The target was a MazF family transcriptional regulator from Pseudonocardiales.

Target sequence: MSTPAGRVQYGQVWVSRDEVMGPMNYLVVSSDAYNDAFGDRRIIAVEVDSRAVYEGTYREPIIDAGTAMLDRIVWVARSALQEQVAELHPHRHAAVAEQLRELIGN

Starting antibody Fv, numbered sequentially along each chain: VH: QVQLVQSGAEVKKPGSSVKVSCKASGGSGIIFRISWVRQAPGQGLEYLGYIGLKNGYVNYNEKFKGRVTITADKSTSTAYMELSSLRSEDTAVYYCARLGNGGGSGEPSKGVWGQGTMVTVSS VL: DVVMTQSPLSLPVTLGQPASISCRSSQSLVNYNGDIFLNWFQQRPGQSPRRLIYKASNRASGVPDRFSGSGSGTDFTLKISRVEAEDVGVYYCMQNLRLPPTFGQGTKLEIK

In silico complex, binder last:
Amino acid sequence: MSTPAGRVQYGQVWVSRDEVMGPMNYLVVSSDAYNDAFGDRRIIAVEVDSRAVYEGTYREPIIDAGTAMLDRIVWVARSALQEQVAELHPHRHAAVAEQLRELIGN
Amino acid sequence: QVQLVQSGAEVKKPGSSVKVSCKASGGSGIIFRISWVRQAPGQGLEYLGYIGLKNGYVNYNEKFKGRVTITADKSTSTAYMELSSLRSEDTAVYYCARLGNGGGSGEPSKGVWGQGTMVTVSS
Amino acid sequence: DVVMTQSPLSLPVTLGQPASISCRSSQSLVNYNGDIFLNWFQQRPGQSPRRLIYKASNRASGVPDRFSGSGSGTDFTLKISRVEAEDVGVYYCMQNLRLPPTFGQGTKLEIK
Repeated sequence: MSTPAGRVQYGQVWVSRDEVMGPMNYLVVSSDAYNDAFGDRRIIAVEVDSRAVYEGTYREPIIDAGTAMLDRIVWVARSALQEQVAELHPHRHAAVAEQLRELIGN
Repeated sequence: QVQLVQSGAEVKKPGSSVKVSCKASGGSGIIFRISWVRQAPGQGLEYLGYIGLKNGYVNYNEKFKGRVTITADKSTSTAYMELSSLRSEDTAVYYCARLGNGGGSGEPSKGVWGQGTMVTVSS
Repeated sequence: DVVMTQSPLSLPVTLGQPASISCRSSQSLVNYNGDIFLNWFQQRPGQSPRRLIYKASNRASGVPDRFSGSGSGTDFTLKISRVEAEDVGVYYCMQNLRLPPTFGQGTKLEIK
């Protein structure tokens, strides 16, 4: 069963444009199961530092988007996400998920 | 290397419409956004709107709202810009371009502009 | 709409001499995280524009190091340390912090 058009998926980078703050990029990190169940209201994401593409501890480079800051976890209203602008390379999906699990709990 | 290839020049009468195509090809990656910018002879650059190719989100410059329609065909990686109710002041070169992904993201590996499409409106 | 004002609009320069182009915005182009949404484009005669500078000071790929950008807030400058014949054309600043993106009027650089 395919995901409906416009549904967010793990690994997608979406832009949110705030009237005051301007455009902000978010990497979706909530699972596809979560997004299918609750993604019409809220999604779980990390903030993307759009200033430069670099790597580091809990810093994941994403071409054309910046650097995902894996320790900057936020909830974002689905309605705030306007359009997908980039993606985490599929080869990186497992590694990023592992880093997020390391941040959460003990 | 991504290339944007536009449809050919057009001559139109006032009151008619024009539809310009912009096909993205070559290069490695997925193109997420195509913007449209025009330039009247001897004049500066003027933004018309953009389309997000993945989800069809469009943004229009309010100056052209109601006259500009931007669409895309995902299967062919082609964006279209249609300008209706043409006037002589719409005579311009129309460009498609990757201006940026929004969100202040790291700039695309290379910004790219199409070759331009001359649209001449005369009776 | 954010108004972008360039000066000068016409810039005759002797080969080998420096050139400087100013761009002022009606609103700050710096967002909450310090990102600067100011770009410079070059349009050579008869050609499509090309990006020279993004985020106020970063040279795009393939742009010679004689081009540099500076500024923050509302005041920005493009400099060419030594003008060459191939630099003839029109230079535009553009902001993309606020929709719609807006361009300056252009600065025509000519060799005198």

Every structure and binding outcome here came from prediction, not measurement.

## Trial 1: H:Asn101

With tryptophan in place of H:Asn101, the complex was predicted to be less stable. (H: and L: mark the heavy and light chains; target residues have no prefix.) The asparagine had hydrogen-bonded to the backbone of Asp64 and Val85. The variant could not be placed reliably, perhaps because the bulky indole did not fit.

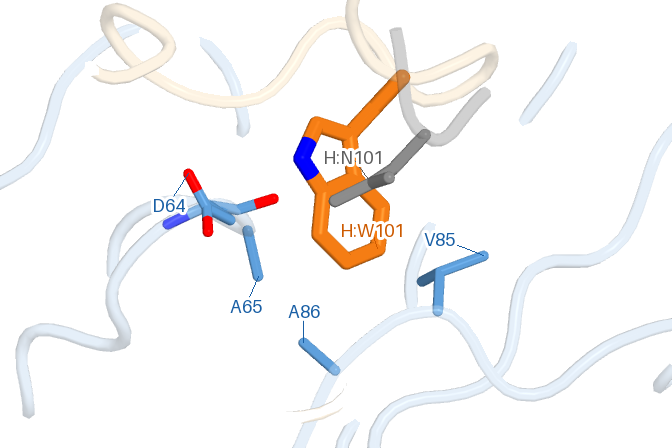
Tryptophan (orange) in place of H:Asn101 (gray), with target residues including Asp64 and Val85 in blue. Each close-up shows one of several predicted models, with close polar atoms joined by dashes; the description keeps to bonds found in a majority of the models.

## Trial 2: H:Gly106

Given serine in place of H:Gly106, the binder was expected to bind worse than the start. The glycine had formed backbone hydrogen bonds with Ser50 and Ala65. The variant's pose was too uncertain to show what changed.

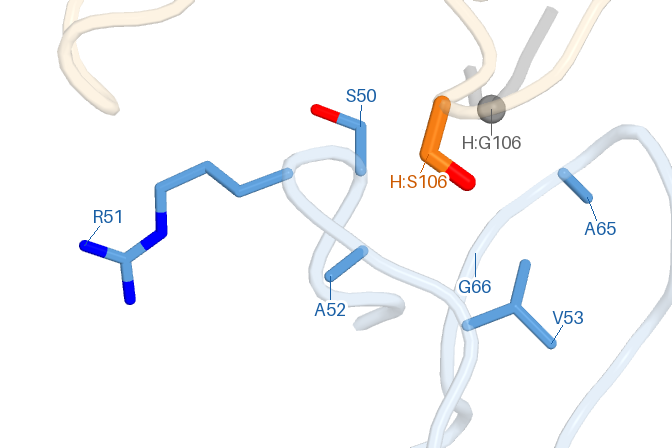
Serine in place of H:Gly106, with Ser50 and Ala65.

## Trial 3: L:Leu97

For phenylalanine in place of L:Leu97, the computed result was a large gain in binding over the start. Leucine had packed against Pro23, whereas the ring covered both Gly22 and Pro23, plausibly a good surface for a flat aromatic. Contacts also appeared elsewhere, with Met21, Met24 and Glu87. The mutation was carried forward.

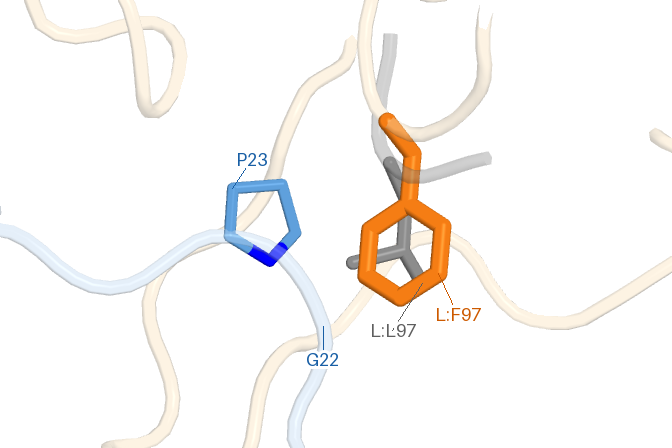
Phenylalanine in place of L:Leu97, with Gly22 and Pro23.

## Trial 4: L:Asn31 and L:Gly34

Incorporating aspartate in place of L:Asn31 and arginine in place of L:Gly34 sharply reduced predicted affinity. The asparagine had touched Gly22 and hydrogen-bonded to the Pro23 backbone, while the glycine had grazed Arg51. No dependable pose emerged, so a lost hydrogen-bond donor and repulsion from Arg51 were only possible explanations.

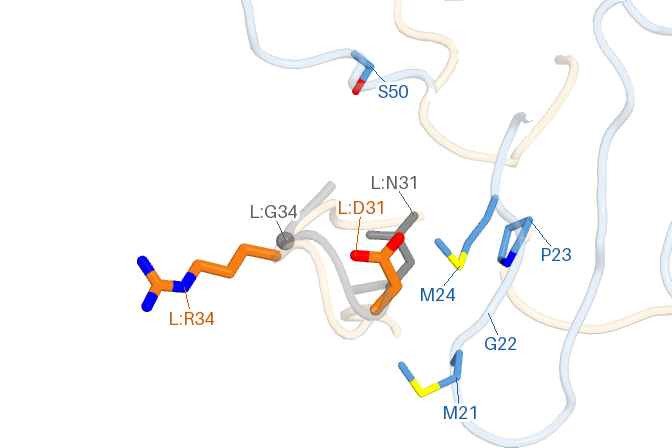
Aspartate in place of L:Asn31 and arginine in place of L:Gly34, with Gly22 and Pro23.

## Trial 5: H:Phe32 and H:Gly106

Serine in place of both H:Phe32 and H:Gly106 greatly hindered modelled binding. The phenylalanine had lain along the strand from Gln84 to Glu87, where serine made no lasting contact. H:Ser106 bonded to the Asp64 backbone, but H:Arg98 lost its salt bridge to that residue. Either mutation could have contributed.

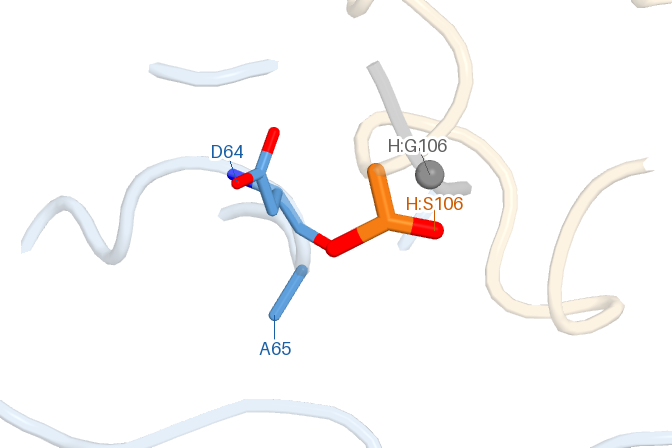
Serine in place of H:Gly106, with Asp64 and Ala65.

## Trial 6: H:Gly56 and H:Val58

Compared with the best design so far, the binder carrying aspartate in place of H:Gly56 and threonine in place of H:Val58 gained predicted affinity. Neither position steadily touched the target, before or after. Nearby H:Asn55 gained packing against Glu83, so the effect may have been indirect, through loop shape. Both mutations were kept.

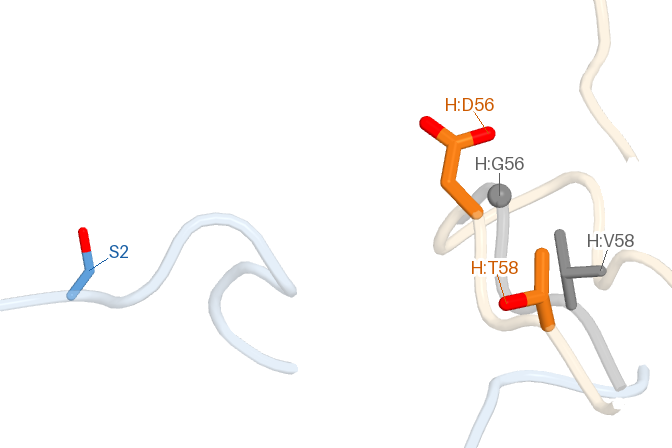
Aspartate in place of H:Gly56 and threonine in place of H:Val58, with Ser2.

## Trial 7: H:Gly104 and H:Gly106

With aspartate in place of H:Gly104 and serine in place of H:Gly106, the modelled complex was about as stable as before. The aspartate sat near the like-charged Asp64, and the serine traded glycine's backbone bond with Asp64 for contact with Ile63. These contacts did not explain why serine was tolerated this time. Neither mutation was kept.

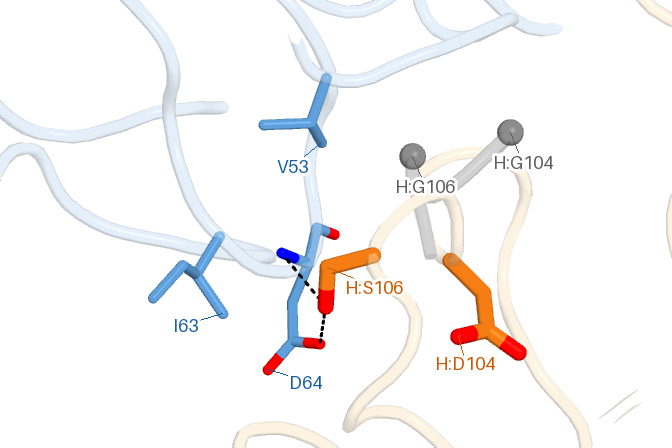
Aspartate in place of H:Gly104 and serine in place of H:Gly106, with Ile63 and Asp64, the old binder overlaid on the new pose.

## Trial 8: H:Phe32 and L:Lys55

Given glutamate in place of H:Phe32 and methionine in place of L:Lys55, the binder was expected to bind far worse. The ring's strand packing and the lysine's bond to the Ser50 backbone disappeared, and the pose shifted. Glutamate probably suited Val85 and Ala86 poorly, and methionine's side chain could not donate a hydrogen bond.

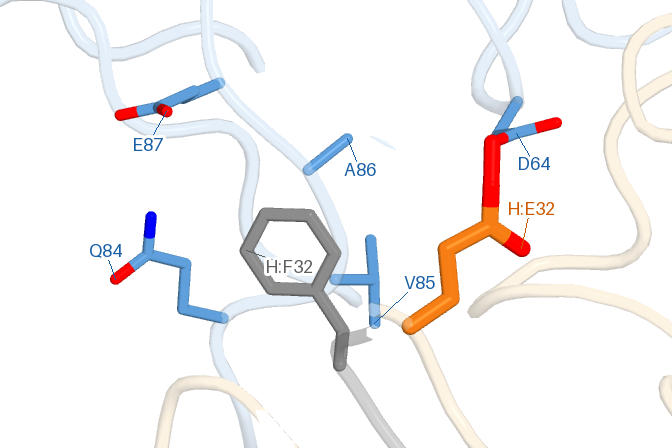
Glutamate in place of H:Phe32, with Gln84 through Glu87.

## Trial 9: H:Tyr57 and L:Asn33

For phenylalanine in place of H:Tyr57 and tryptophan in place of L:Asn33, the computed result was a gain in binding. The tryptophan retained asparagine's contacts with Met24 and Arg51, reached Val48, Asp49, Met69 and Arg72, and hydrogen-bonded to the Val48 backbone. Its neighbor L:Tyr32 gained a bond to Arg72. The phenylalanine stayed against Gln82 and Glu83 and added Ser2. The indole's broad packing seemed the likelier cause, though it was not tested alone. Both mutations were kept.

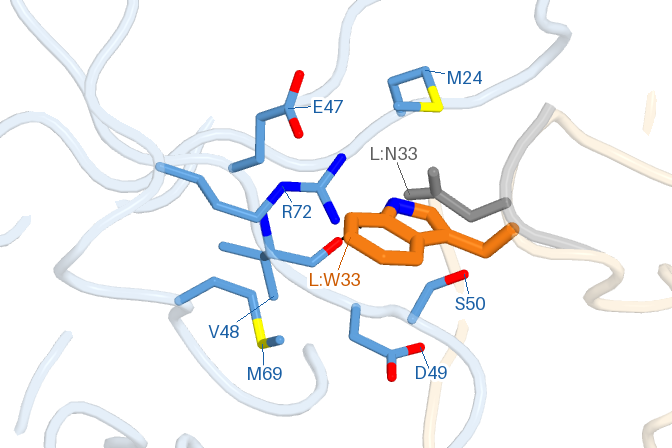
Tryptophan in place of L:Asn33, with Met24, Val48, Met69 and Arg72.

## Trial 10: H:Tyr50 and L:Tyr32

Incorporating serine in place of H:Tyr50 and arginine in place of L:Tyr32 reduced predicted affinity. The short serine lost tyrosine's hydrogen bonds to Gln82 and Glu83. The arginine still rested against Met21 and Met24, but replaced a hydrogen bond to Arg72 with a probably repulsive positive charge.

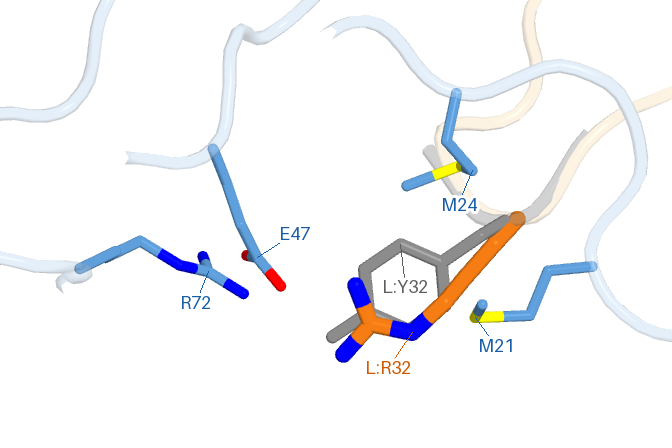
Arginine in place of L:Tyr32, with Met21, Met24 and Arg72.

## Trial 11: L:Arg98

Lysine in place of L:Arg98 was roughly neutral for modelled binding. Arginine's hydrogen bonds to the Asp18 and Glu19 backbone gave way to a salt bridge with Glu19, suggesting that either positive residue suited this acidic loop. Arginine stayed.

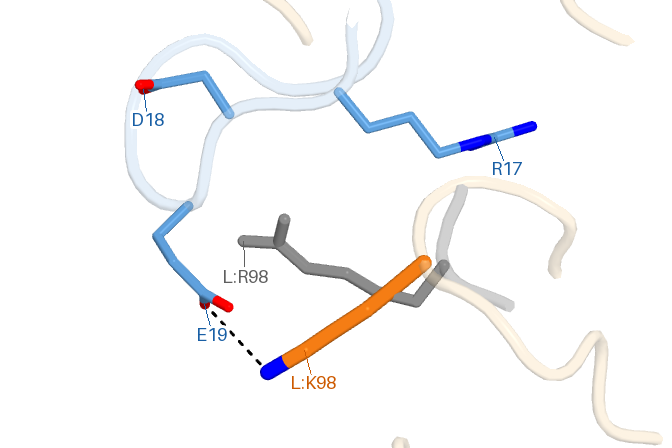
Lysine in place of L:Arg98, with Asp18 and Glu19.

## Trial 12: H:Phe32 and L:Tyr32

Compared with the best design so far, the binder carrying tyrosine in place of H:Phe32 and glycine in place of L:Tyr32 showed little change in predicted affinity. The new tyrosine preserved most strand packing and bonded to the Glu87 backbone. Glycine lost the side-chain contacts with Met21, Met24 and Arg72 but held the backbone bond to Met21. The light-chain ring may have been dispensable, or its loss offset. Neither mutation was kept.

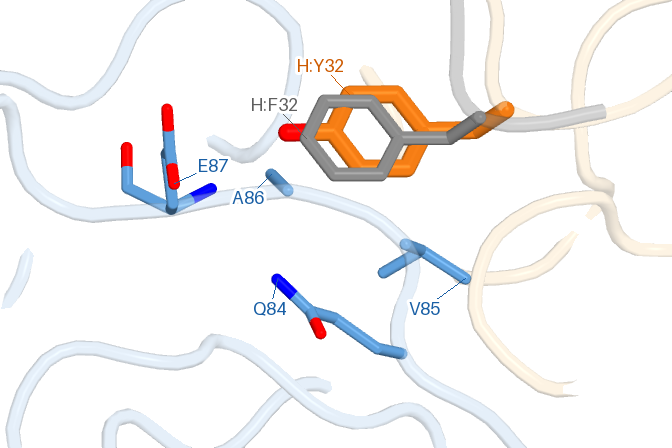
Tyrosine in place of H:Phe32, with Gln84 through Glu87.

## Trial 13: H:Phe32 and H:Gly103

With tyrosine in place of both H:Phe32 and H:Gly103, the complex was predicted to be about equally stable. H:Tyr32 again covered Gln84 through Ala86. H:Tyr103 packed against Val53, whereas glycine had only brushed the target. Hydrogen bonds to Gln82 and Val85 were lost elsewhere, possibly cancelling any benefit. Neither mutation was kept.

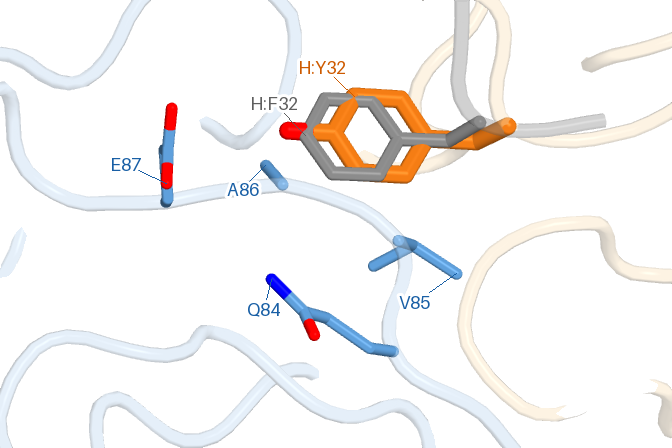
Tyrosine in place of H:Phe32, with Gln84, Val85 and Ala86.

## Trial 14: H:Tyr50 and H:Asn55

Given serine in place of H:Tyr50 and aspartate in place of H:Asn55, the binder was expected to bind far worse. Together the original residues had held Gln82 through Gln84, with the asparagine also touching Ala5 and Trp14. The variant adopted a different pose, pairing serine with Glu55 and aspartate with Arg92. Lost hydrogen bonds and a negative charge beside Glu83 may have disfavored the original arrangement.

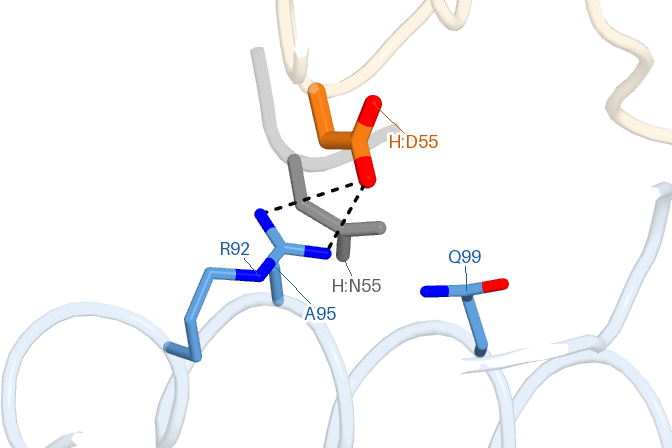
Aspartate in place of H:Asn55, with Arg92, the old binder overlaid on the new pose.

## Trial 15: L:Phe97

For leucine in place of L:Phe97, the computed result was a loss of binding. This reversal preserved the backbone bond to Arg17 and the packing against Pro23 but uncovered Gly22, supporting the inference that the ring's wider coverage mattered.

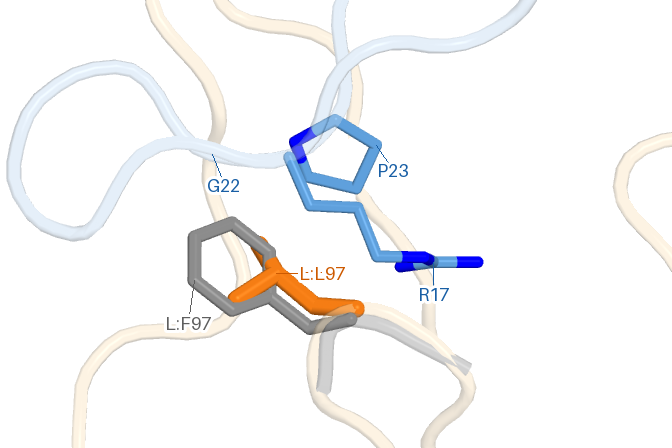
Leucine in place of L:Phe97, with Arg17, Gly22 and Pro23.

## Trial 16: H:Phe57 and L:Trp33

Incorporating tyrosine in place of both H:Phe57 and L:Trp33 reduced predicted affinity. H:Tyr57 lost contact with Ser2. L:Tyr33 retained much of the indole's packing and bonded to Glu47, but gave up Arg72 and the Val48 backbone bond. The two effects could not be separated.

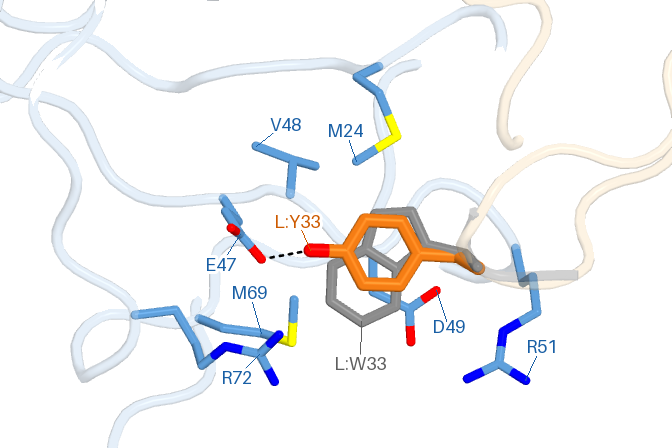
Tyrosine in place of L:Trp33, with Glu47, Val48 and Arg72.

## What the predictions favored

The best design overall came from trial 9 and was predicted to bind far better than the start. It carried H:Asp56, H:Phe57, H:Thr58, L:Trp33 and L:Phe97.

Final sequence: VH: QVQLVQSGAEVKKPGSSVKVSCKASGGSGIIFRISWVRQAPGQGLEYLGYIGLKNDFTNYNEKFKGRVTITADKSTSTAYMELSSLRSEDTAVYYCARLGNGGGSGEPSKGVWGQGTMVTVSS VL: DVVMTQSPLSLPVTLGQPASISCRSSQSLVNYWGDIFLNWFQQRPGQSPRRLIYKASNRASGVPDRFSGSGSGTDFTLKISRVEAEDVGVYYCMQNFRLPPTFGQGTKLEIK

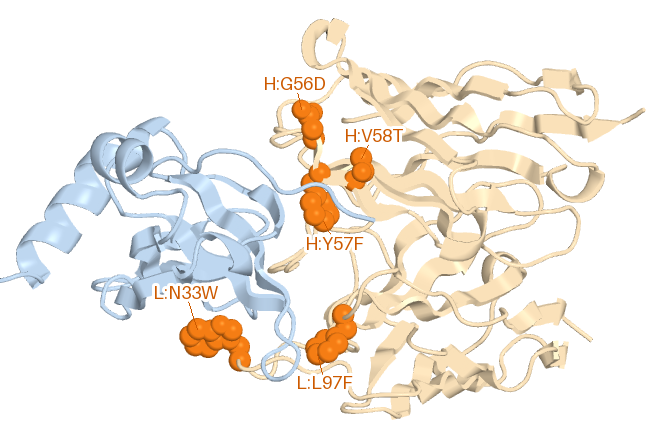
The final complex, with the target pale blue, the binder pale orange and side chains that differ from the start as orange spheres.

The predictions favored aromatic rings on three target patches. The clearest case was L:Phe97 over Gly22 and Pro23. Paired mutations also pointed to phenylalanine or tyrosine at H:32, along the strand around Val85, and to tryptophan at L:33, against Met24, Val48 and Met69.

Around these rings, the favored designs kept hydrogen-bonding side chains at H:Tyr50, H:Asn55, H:Asn101, L:Asn31 and L:Lys55, a positive residue at L:98, and the H:Asp56 and H:Thr58 pair.

The predictions argued against tryptophan at H:101 and showed no benefit from serine at H:106. Less certainly, because the mutations came in pairs, they disfavored small or acidic residues at H:32, serine at H:50, aspartate at H:55 or L:31, and arginine at L:32 or L:34, near the target's own arginines.